Designing a minibinder against a Rhodobacterales acylphosphatase

The target was an acylphosphatase from Rhodobacterales, or possibly one domain of it: MTRAADPDPFRPAGAVPLLITGSLADDGFLDWIRHRAGVLDLQAEIRRLSPTAIRVTVAGPDPLIWAMEAACSLGPAGVLVEDIAREPRQ

The starting binder had 63 residues: SREELYERPYEQLLYELENSPDFTPAMIRAARDIAEELLRAMGKSEEEIAEGLAEFDRKAAAR

A model of the two together, with the target as the first chain:
């Protein structure tokens, strides 16, 4: 039996949900976000909410989570990031 | 605004560098690259970027 639903200790305690808003419809943006998180050695769960909103939940050392927020503000060509906010944990 | 988008996270990054005990050398290198990218995105001159990175390096060394 596969244990696909097991809690990842990395996720439950330290994960920070970031809400990115702007003109974000470029499909390459999700892979770009994943790449930036990998550079910082962070785990990231990415969920597109709409063409204008993406939620990125990041886990790792807090200083790198701040750096991730900064990196996402740059965005790749094809997107315009207008705001990034930390959401309350659900 | 775009200025707030770039300037705010840059200032927060410097604050975390100065105040967080959790930075490793690899994390500091990654943060430095991001700080440079943010300074360029703000439209800083090469001299201003060099000055900003020197400030970054001073804060990193003071840890």
């Amino acid at each position: 039996m596969t244990r696909a639903a097991d809690p990842d200790p990395f996720r439950p305690a330290g994960a920070v949900p970031l809400l990115i808003t702007g003109s974000l419809a470029d499909d390459g943006f999700l892979d770009w976000i994943r790449h930036r998180a990998g550079v910082l050695d962070l785990q990231a769960e990415i969920r597109r909410l709409s063409p204008t909103a993406i939620r990125v939940t990041v886990a790792g050392p807090d200083p790198l989570i701040w750096a991730m927020e900064a990196a996402c503000s740059l965005g790749p060509a094809g997107v315009l990031v207008e705001d990034i906010a930390r959401e309350p944990r659900q | 605004s775009r200025e707030e988008l770039y300037e705010r996270p840059y200032e927060q990054l410097l604050y975390e560098l100065e105040n967080s005990p959790d930075f490793t050398p690899a994390m500091i290198r990654a943060a430095r690259d991001i700080a440079e990218e943010l300074l360029r995105a703000m439209g800083k001159s090469e001299e201003e970027i060099a000055e900003g990175l020197a400030e970054f390096d001073r804060k990193a060394a003071a840890r």

The site was a largely helical, nonpolar patch of the target, including Pro63, Trp66, Ala67, Ala70, Ala71 and Leu74, with charged Arg36 and Asp62 alongside. The binder met it with its first two helices and the loop between them. All structures and effects on binding here were computed predictions, not measurements. Each trial began from the best design so far, called the template.

1. Predicted binding under Y6S and M27I was impaired. The binder's Tyr6, in helix 1, had rested on target Ser73 and Leu74, and its Met27, in helix 2, on target Pro61 and Leu64. The variant could not be placed reliably. Losing either the ring or methionine's reach might have been responsible.

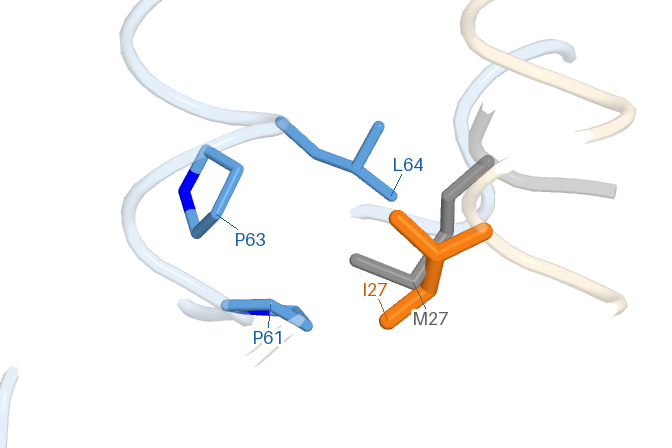
M27I near target Pro61, Pro63 and Leu64, with the old side chain gray, the new one orange and target residues blue. These views use one predicted model apiece and draw its polar contacts as dashes; the description keeps to bonds found in a majority of the models.

2. The E16F plus D22W form was predicted to grip less tightly. Binder Glu16 had hydrogen-bonded to target Trp66, though close to the target's like-charged Asp62, and the binder's loop residue Asp22 had touched target Pro63. No dependable pose emerged. Phenylalanine cannot make that hydrogen bond, which may have outweighed any relief from repulsion.

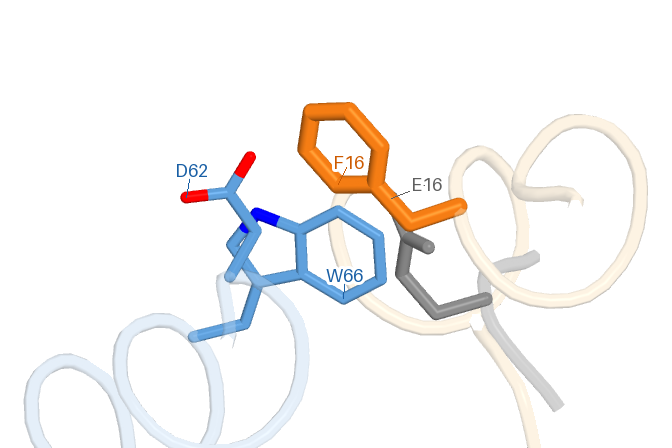
E16F beside target Asp62 and Trp66.

3. The I34M edit hurt modelled binding. Ile34, in binder helix 2, had nestled against target Leu40, Ala67, Ala70 and Ala71, whereas methionine left the docking uncertain. Alanines let a helix approach closely, so a longer, more flexible side chain probably fitted poorly.

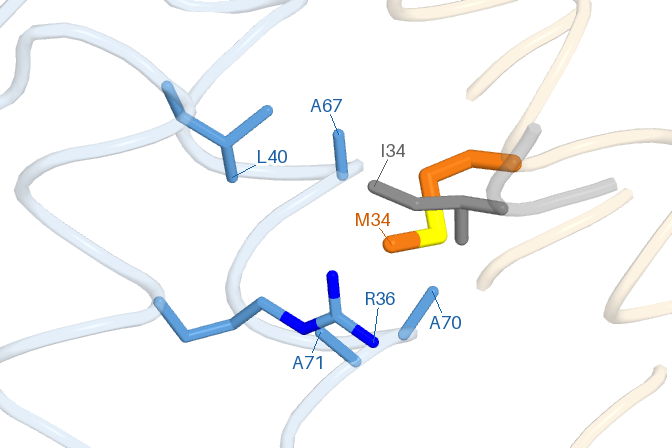
I34M among target Arg36, Leu40, Ala67, Ala70 and Ala71.

4. After M27F and E37R, the computed interface was plausibly less stable. Binder Glu37 had formed a salt bridge with target Arg36, so arginine would have put two positive charges together. Phenylalanine might also have crowded target Pro61 and Leu64, but no trustworthy pose was available to check.

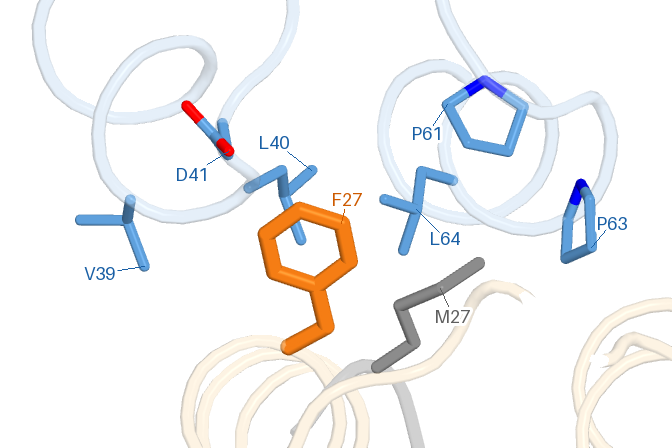
M27F near target Leu40, Pro61, Pro63 and Leu64.

5. With E16W and I34M, the binder was expected to bind worse. Its placement was unresolved, as with I34M alone. Replacing the glutamate that bonded to target Trp66 with a large aromatic evidently offered no rescue.

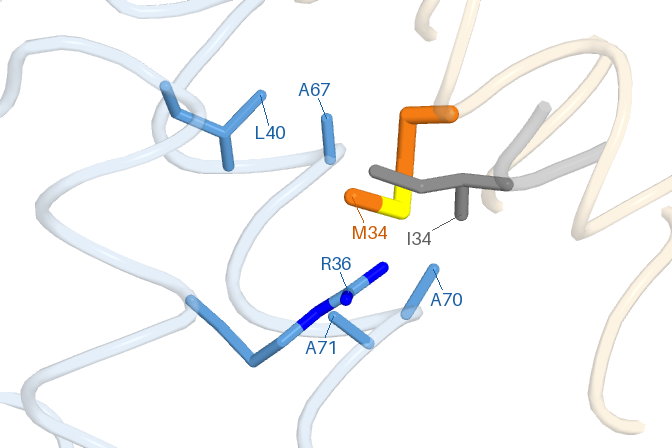
I34M, made alongside E16W, near target Leu40, Ala67, Ala70 and Ala71.

6. Modelled binding under A41G was impaired. Binder Ala41 had only grazed target Leu74, and the variant had no reliable pose, so contacts explained little. Glycine's flexibility may have weakened helix 2.

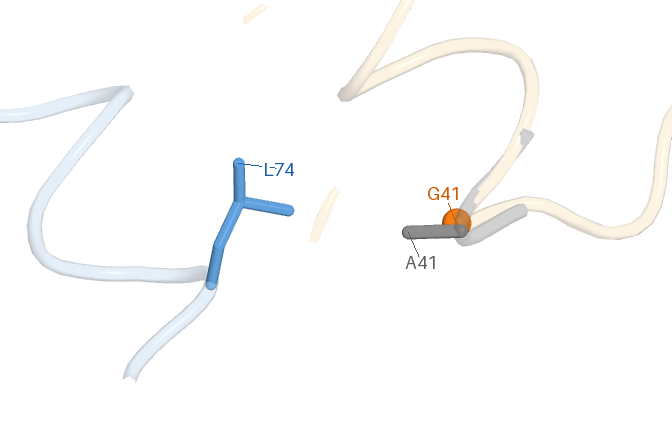
A41G laid onto the template's pose, beside target Leu74.

7. The Y6H form was predicted to grip far more tightly. Binder His6 kept tyrosine's packing against target Ser73 and Leu74 and added a hydrogen bond to Ser73, suggesting that a compact polar ring suited this spot. Binder Arg2 also gained a hydrogen bond to the backbone of target Val81, while binder Asp22 replaced Glu16 as the acid near target Asp62. This became the template.

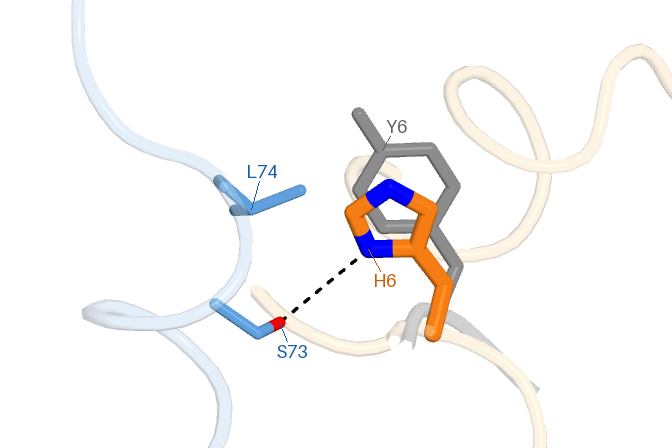
Y6H beside target Ser73 and Leu74.

8. The E37R edit hurt predicted binding badly. Binder Glu37 had paired with target Arg36 and leaned on target Leu74, and with arginine there was no convincing pose. This isolated the charge reversal, which probably turned attraction into repulsion.

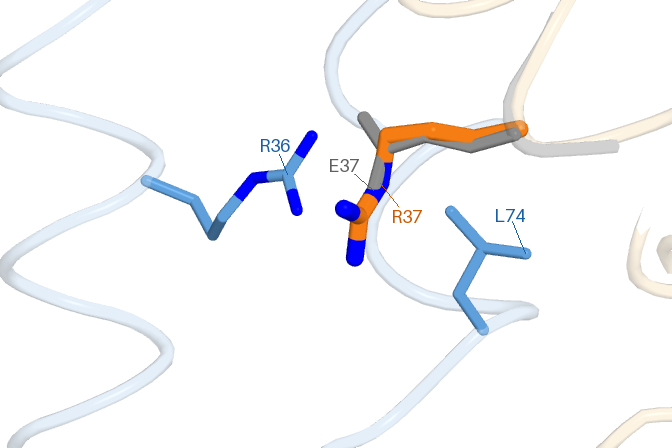
E37R laid onto the template's pose, near target Arg36 and Leu74.

9. After F23H and A30R, the modelled interface was plausibly much less stable. Binder Phe23 had covered target Pro63, and binder Ala30 had skimmed target Leu40 and Leu64. The binder now sat differently: its Arg30 formed a salt bridge with target Glu69 and bonded to the backbone of target Ile84, while its His23 just reached target Leu80. These contacts apparently could not replace the original fit.

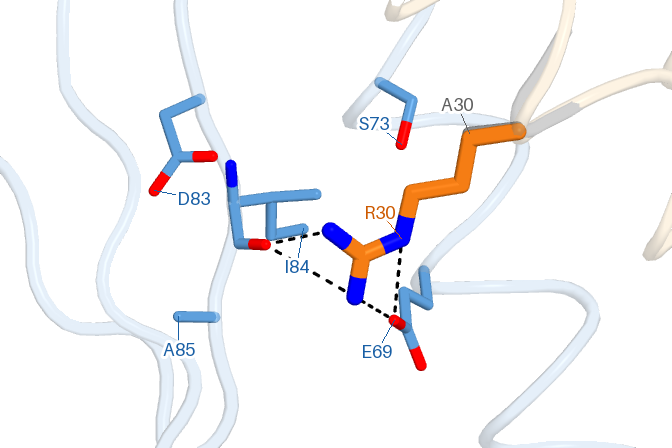
A30R near target Glu69, Asp83 and Ile84, with the old binder laid onto the new pose.

10. With L13D and D22N, the binder was expected to bind far worse. Its Leu13 had lain against target Trp66, Ala67 and Ala70, and its Asp22 against target Pro63. The pose changed, and neither new residue kept a consistent contact. The cost of burying a charge on that nonpolar patch was a likely cause, though L13D was never tried alone.

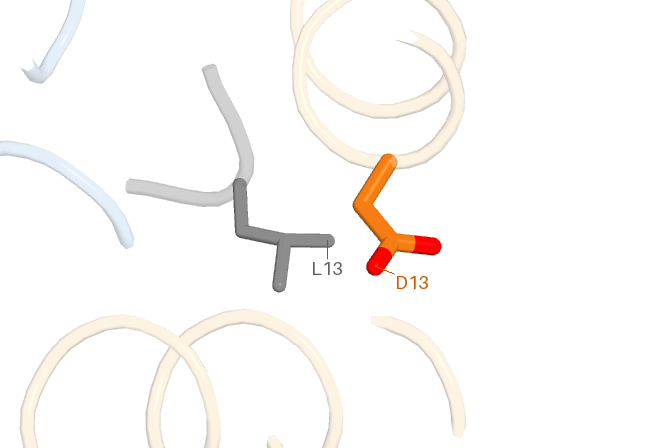
L13D with the old binder laid onto the new pose and no target residue close enough to draw.

11. Predicted binding under P9S and I34V was improved. Binder Ser9 kept proline's contact with target Ala70 and hydrogen-bonded to target Ser73, while binder His6 switched to that serine's backbone and left target Leu74. Binder Val34 still touched target Ala70 and Ala71 but no longer Leu40 or Ala67, and binder Arg2 lost its bond to target Val81. The new hydrogen bond or removing a helical proline may have helped, but the edits were not separated. Both entered the template.

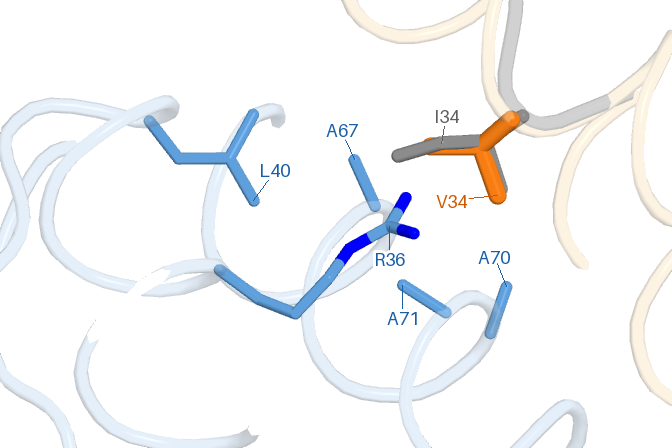
I34V among target Leu40, Ala67, Ala70 and Ala71.

12. The D22E form was computed to grip about as tightly. Binder Glu22 stayed on target Pro63 and added a hydrogen bond to the backbone of target Asp62, but remained near its negative charge. That repulsion may have limited any gain, and the template kept Asp22.

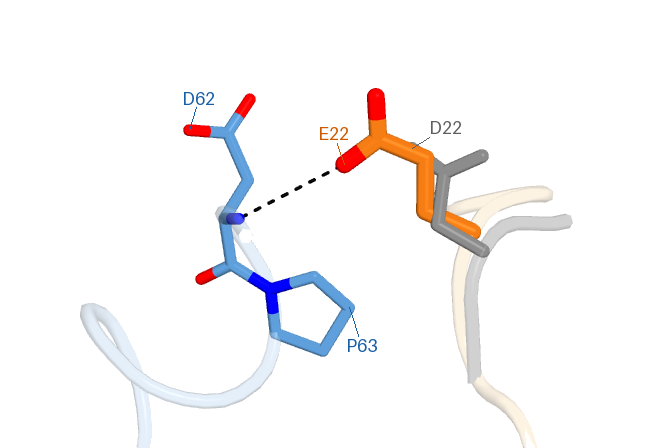
D22E beside target Asp62 and Pro63.

13. Together, E16L and V34M hurt modelled binding severely. Binder Glu16 had bonded to target Trp66, and binder Val34 had fitted against target Ala70 and Ala71. The variant found no clear placement. Leucine cannot accept the hydrogen bond, and methionine again may have been too long.

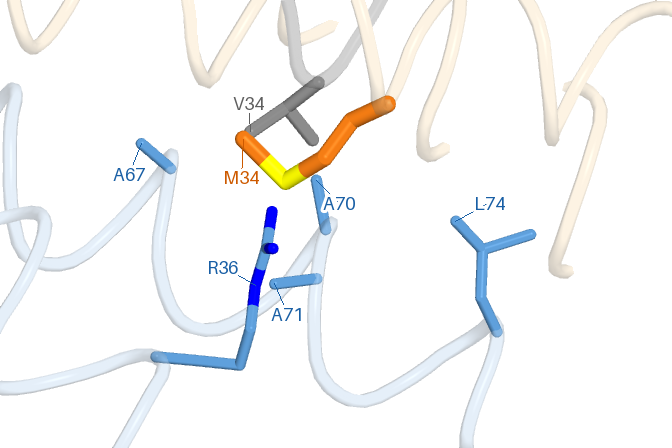
V34M near target Ala67, Ala70, Ala71 and Leu74.

14. After M27W and E37Q, the predicted interface was plausibly far less stable. Binder Met27 had tucked against target Pro61, Pro63 and Leu64, where tryptophan may have been too bulky. Glutamine kept the shape of binder Glu37 but lacked the charge for target Arg36. The new pose was too uncertain to interpret.

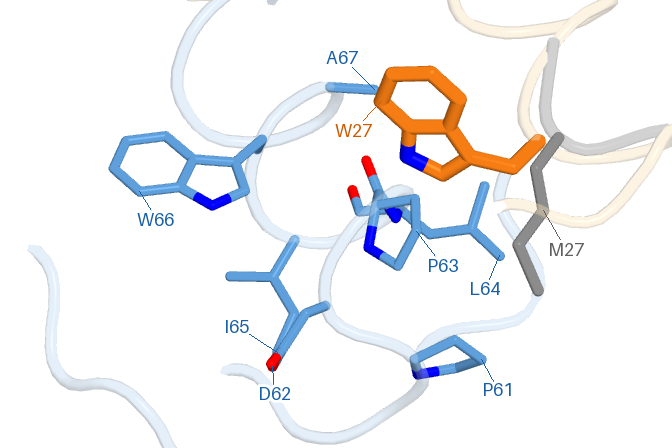
M27W laid onto the template's pose, near target Pro61, Pro63 and Leu64.

15. With R8N and E16D, the binder was expected to bind much worse. Its Arg8 had formed a salt bridge with target Asp83, which neutral asparagine could not reproduce, and the shorter acid at position 16 may have fallen short of target Trp66. No reliable complex was obtained.

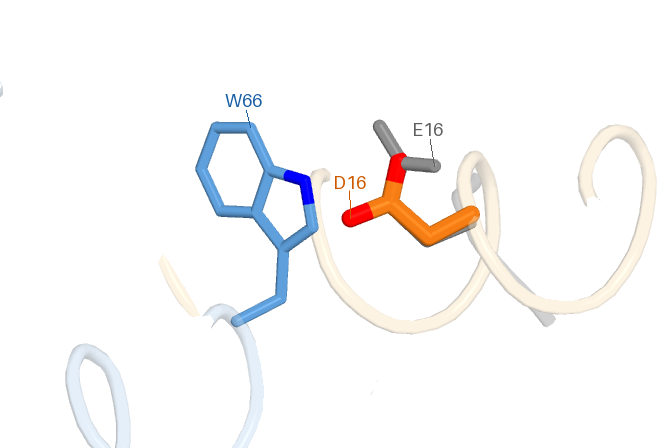
E16D beside target Trp66.

16. Computed binding under L5I and E37N was greatly impaired. Binder Leu5 had spanned target Ser73 and the target's strand residues Val81, Glu82 and Asp83. The variant's docking was unclear. Isoleucine's different branching might have mattered, but so might losing the salt bridge to target Arg36.

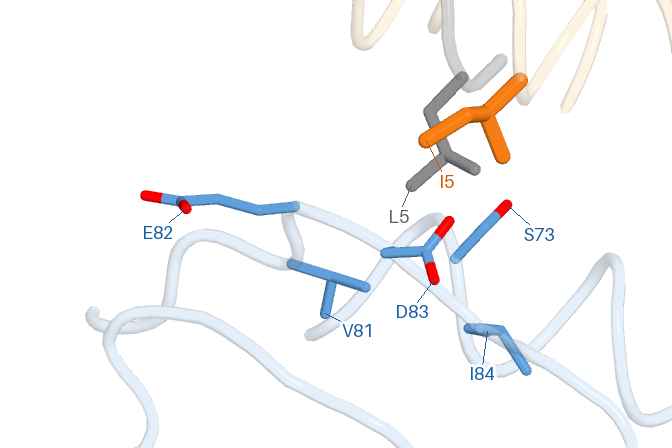
L5I near target Ser73, Val81, Glu82, Asp83 and Ile84.

17. The S9Y plus F23Y form was predicted to grip more tightly. Binder Tyr9 traded serine's hydrogen bond to target Ser73 for one to target Glu69, and lay against the target's Glu69, Ala70, Ser73 and Ile84. Binder Tyr23 stayed on target Pro63. Binder His6 and Leu13 regained target Leu74 and Ala70, respectively, while binder Leu5 lost target Glu82. Tyr9's reach seemed the likelier explanation, though it was not isolated. Both edits joined the template.

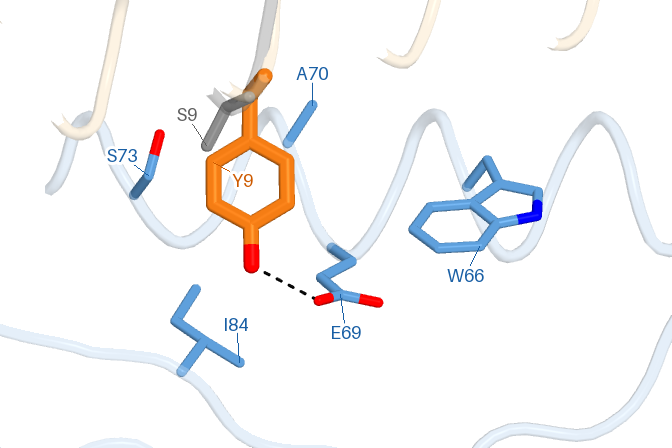
S9Y among target Trp66, Glu69, Ala70, Ser73 and Ile84.

18. Together, R2L and E37I hurt predicted binding badly. Binder Arg2 had bonded to the backbone of target Leu74 and rested on target Leu80. The nonpolar replacements could supply neither that hydrogen bond nor the salt bridge to target Arg36, perhaps explaining why no credible pose remained.

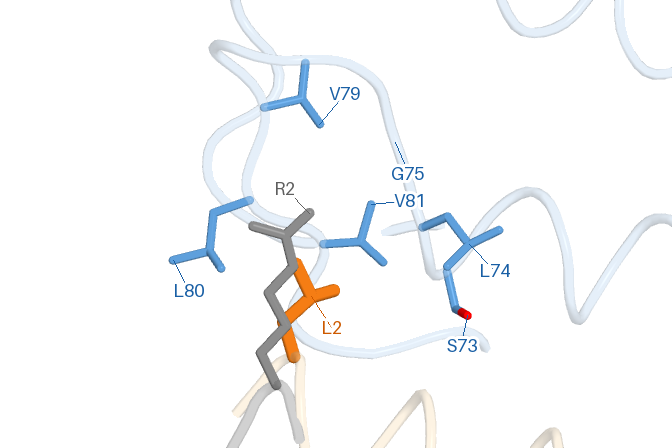
R2L laid onto the template's pose, near target Leu74, Leu80 and Val81.

The best design came from trial 17. It carried Y6H, P9Y, F23Y and I34V, had a confidently modelled interface, and was predicted to bind far better than the start: SREELHERYYEQLLYELENSPDYTPAMIRAARDVAEELLRAMGKSEEEIAEGLAEFDRKAAAR

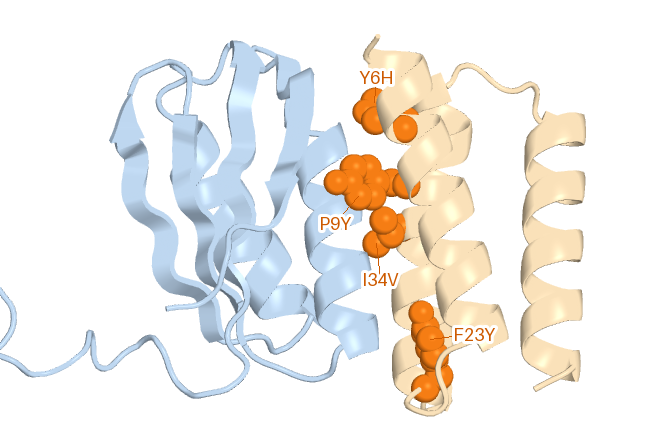
The final complex, with the target pale blue, the binder pale orange and side chains that differ from the start as orange spheres.

The predictions favored a close nonpolar fit surrounded by polar anchors. On the binder, that meant leucine at 13 and a compact branched residue at 34 over the target's alanines, flexible methionine at 27 and phenylalanine or tyrosine at 23 by target Pro63, and Leu38 on target Leu74. Hydrogen-bonding rings suited binder positions 6 and 9, with His6 the best-supported single gain. The anchors were binder Glu37 to target Arg36, binder Arg8 to target Asp83, binder Glu16 to target Trp66 and binder Arg2 to the target's backbone.

The clearest things to avoid in the binder were methionine at 34, arginine at 37 and glycine at 41, each predicted to weaken binding alone. Paired edits also argued, less firmly, against a charge at 13, aromatic bulk at 27 and giving up any of the polar anchors.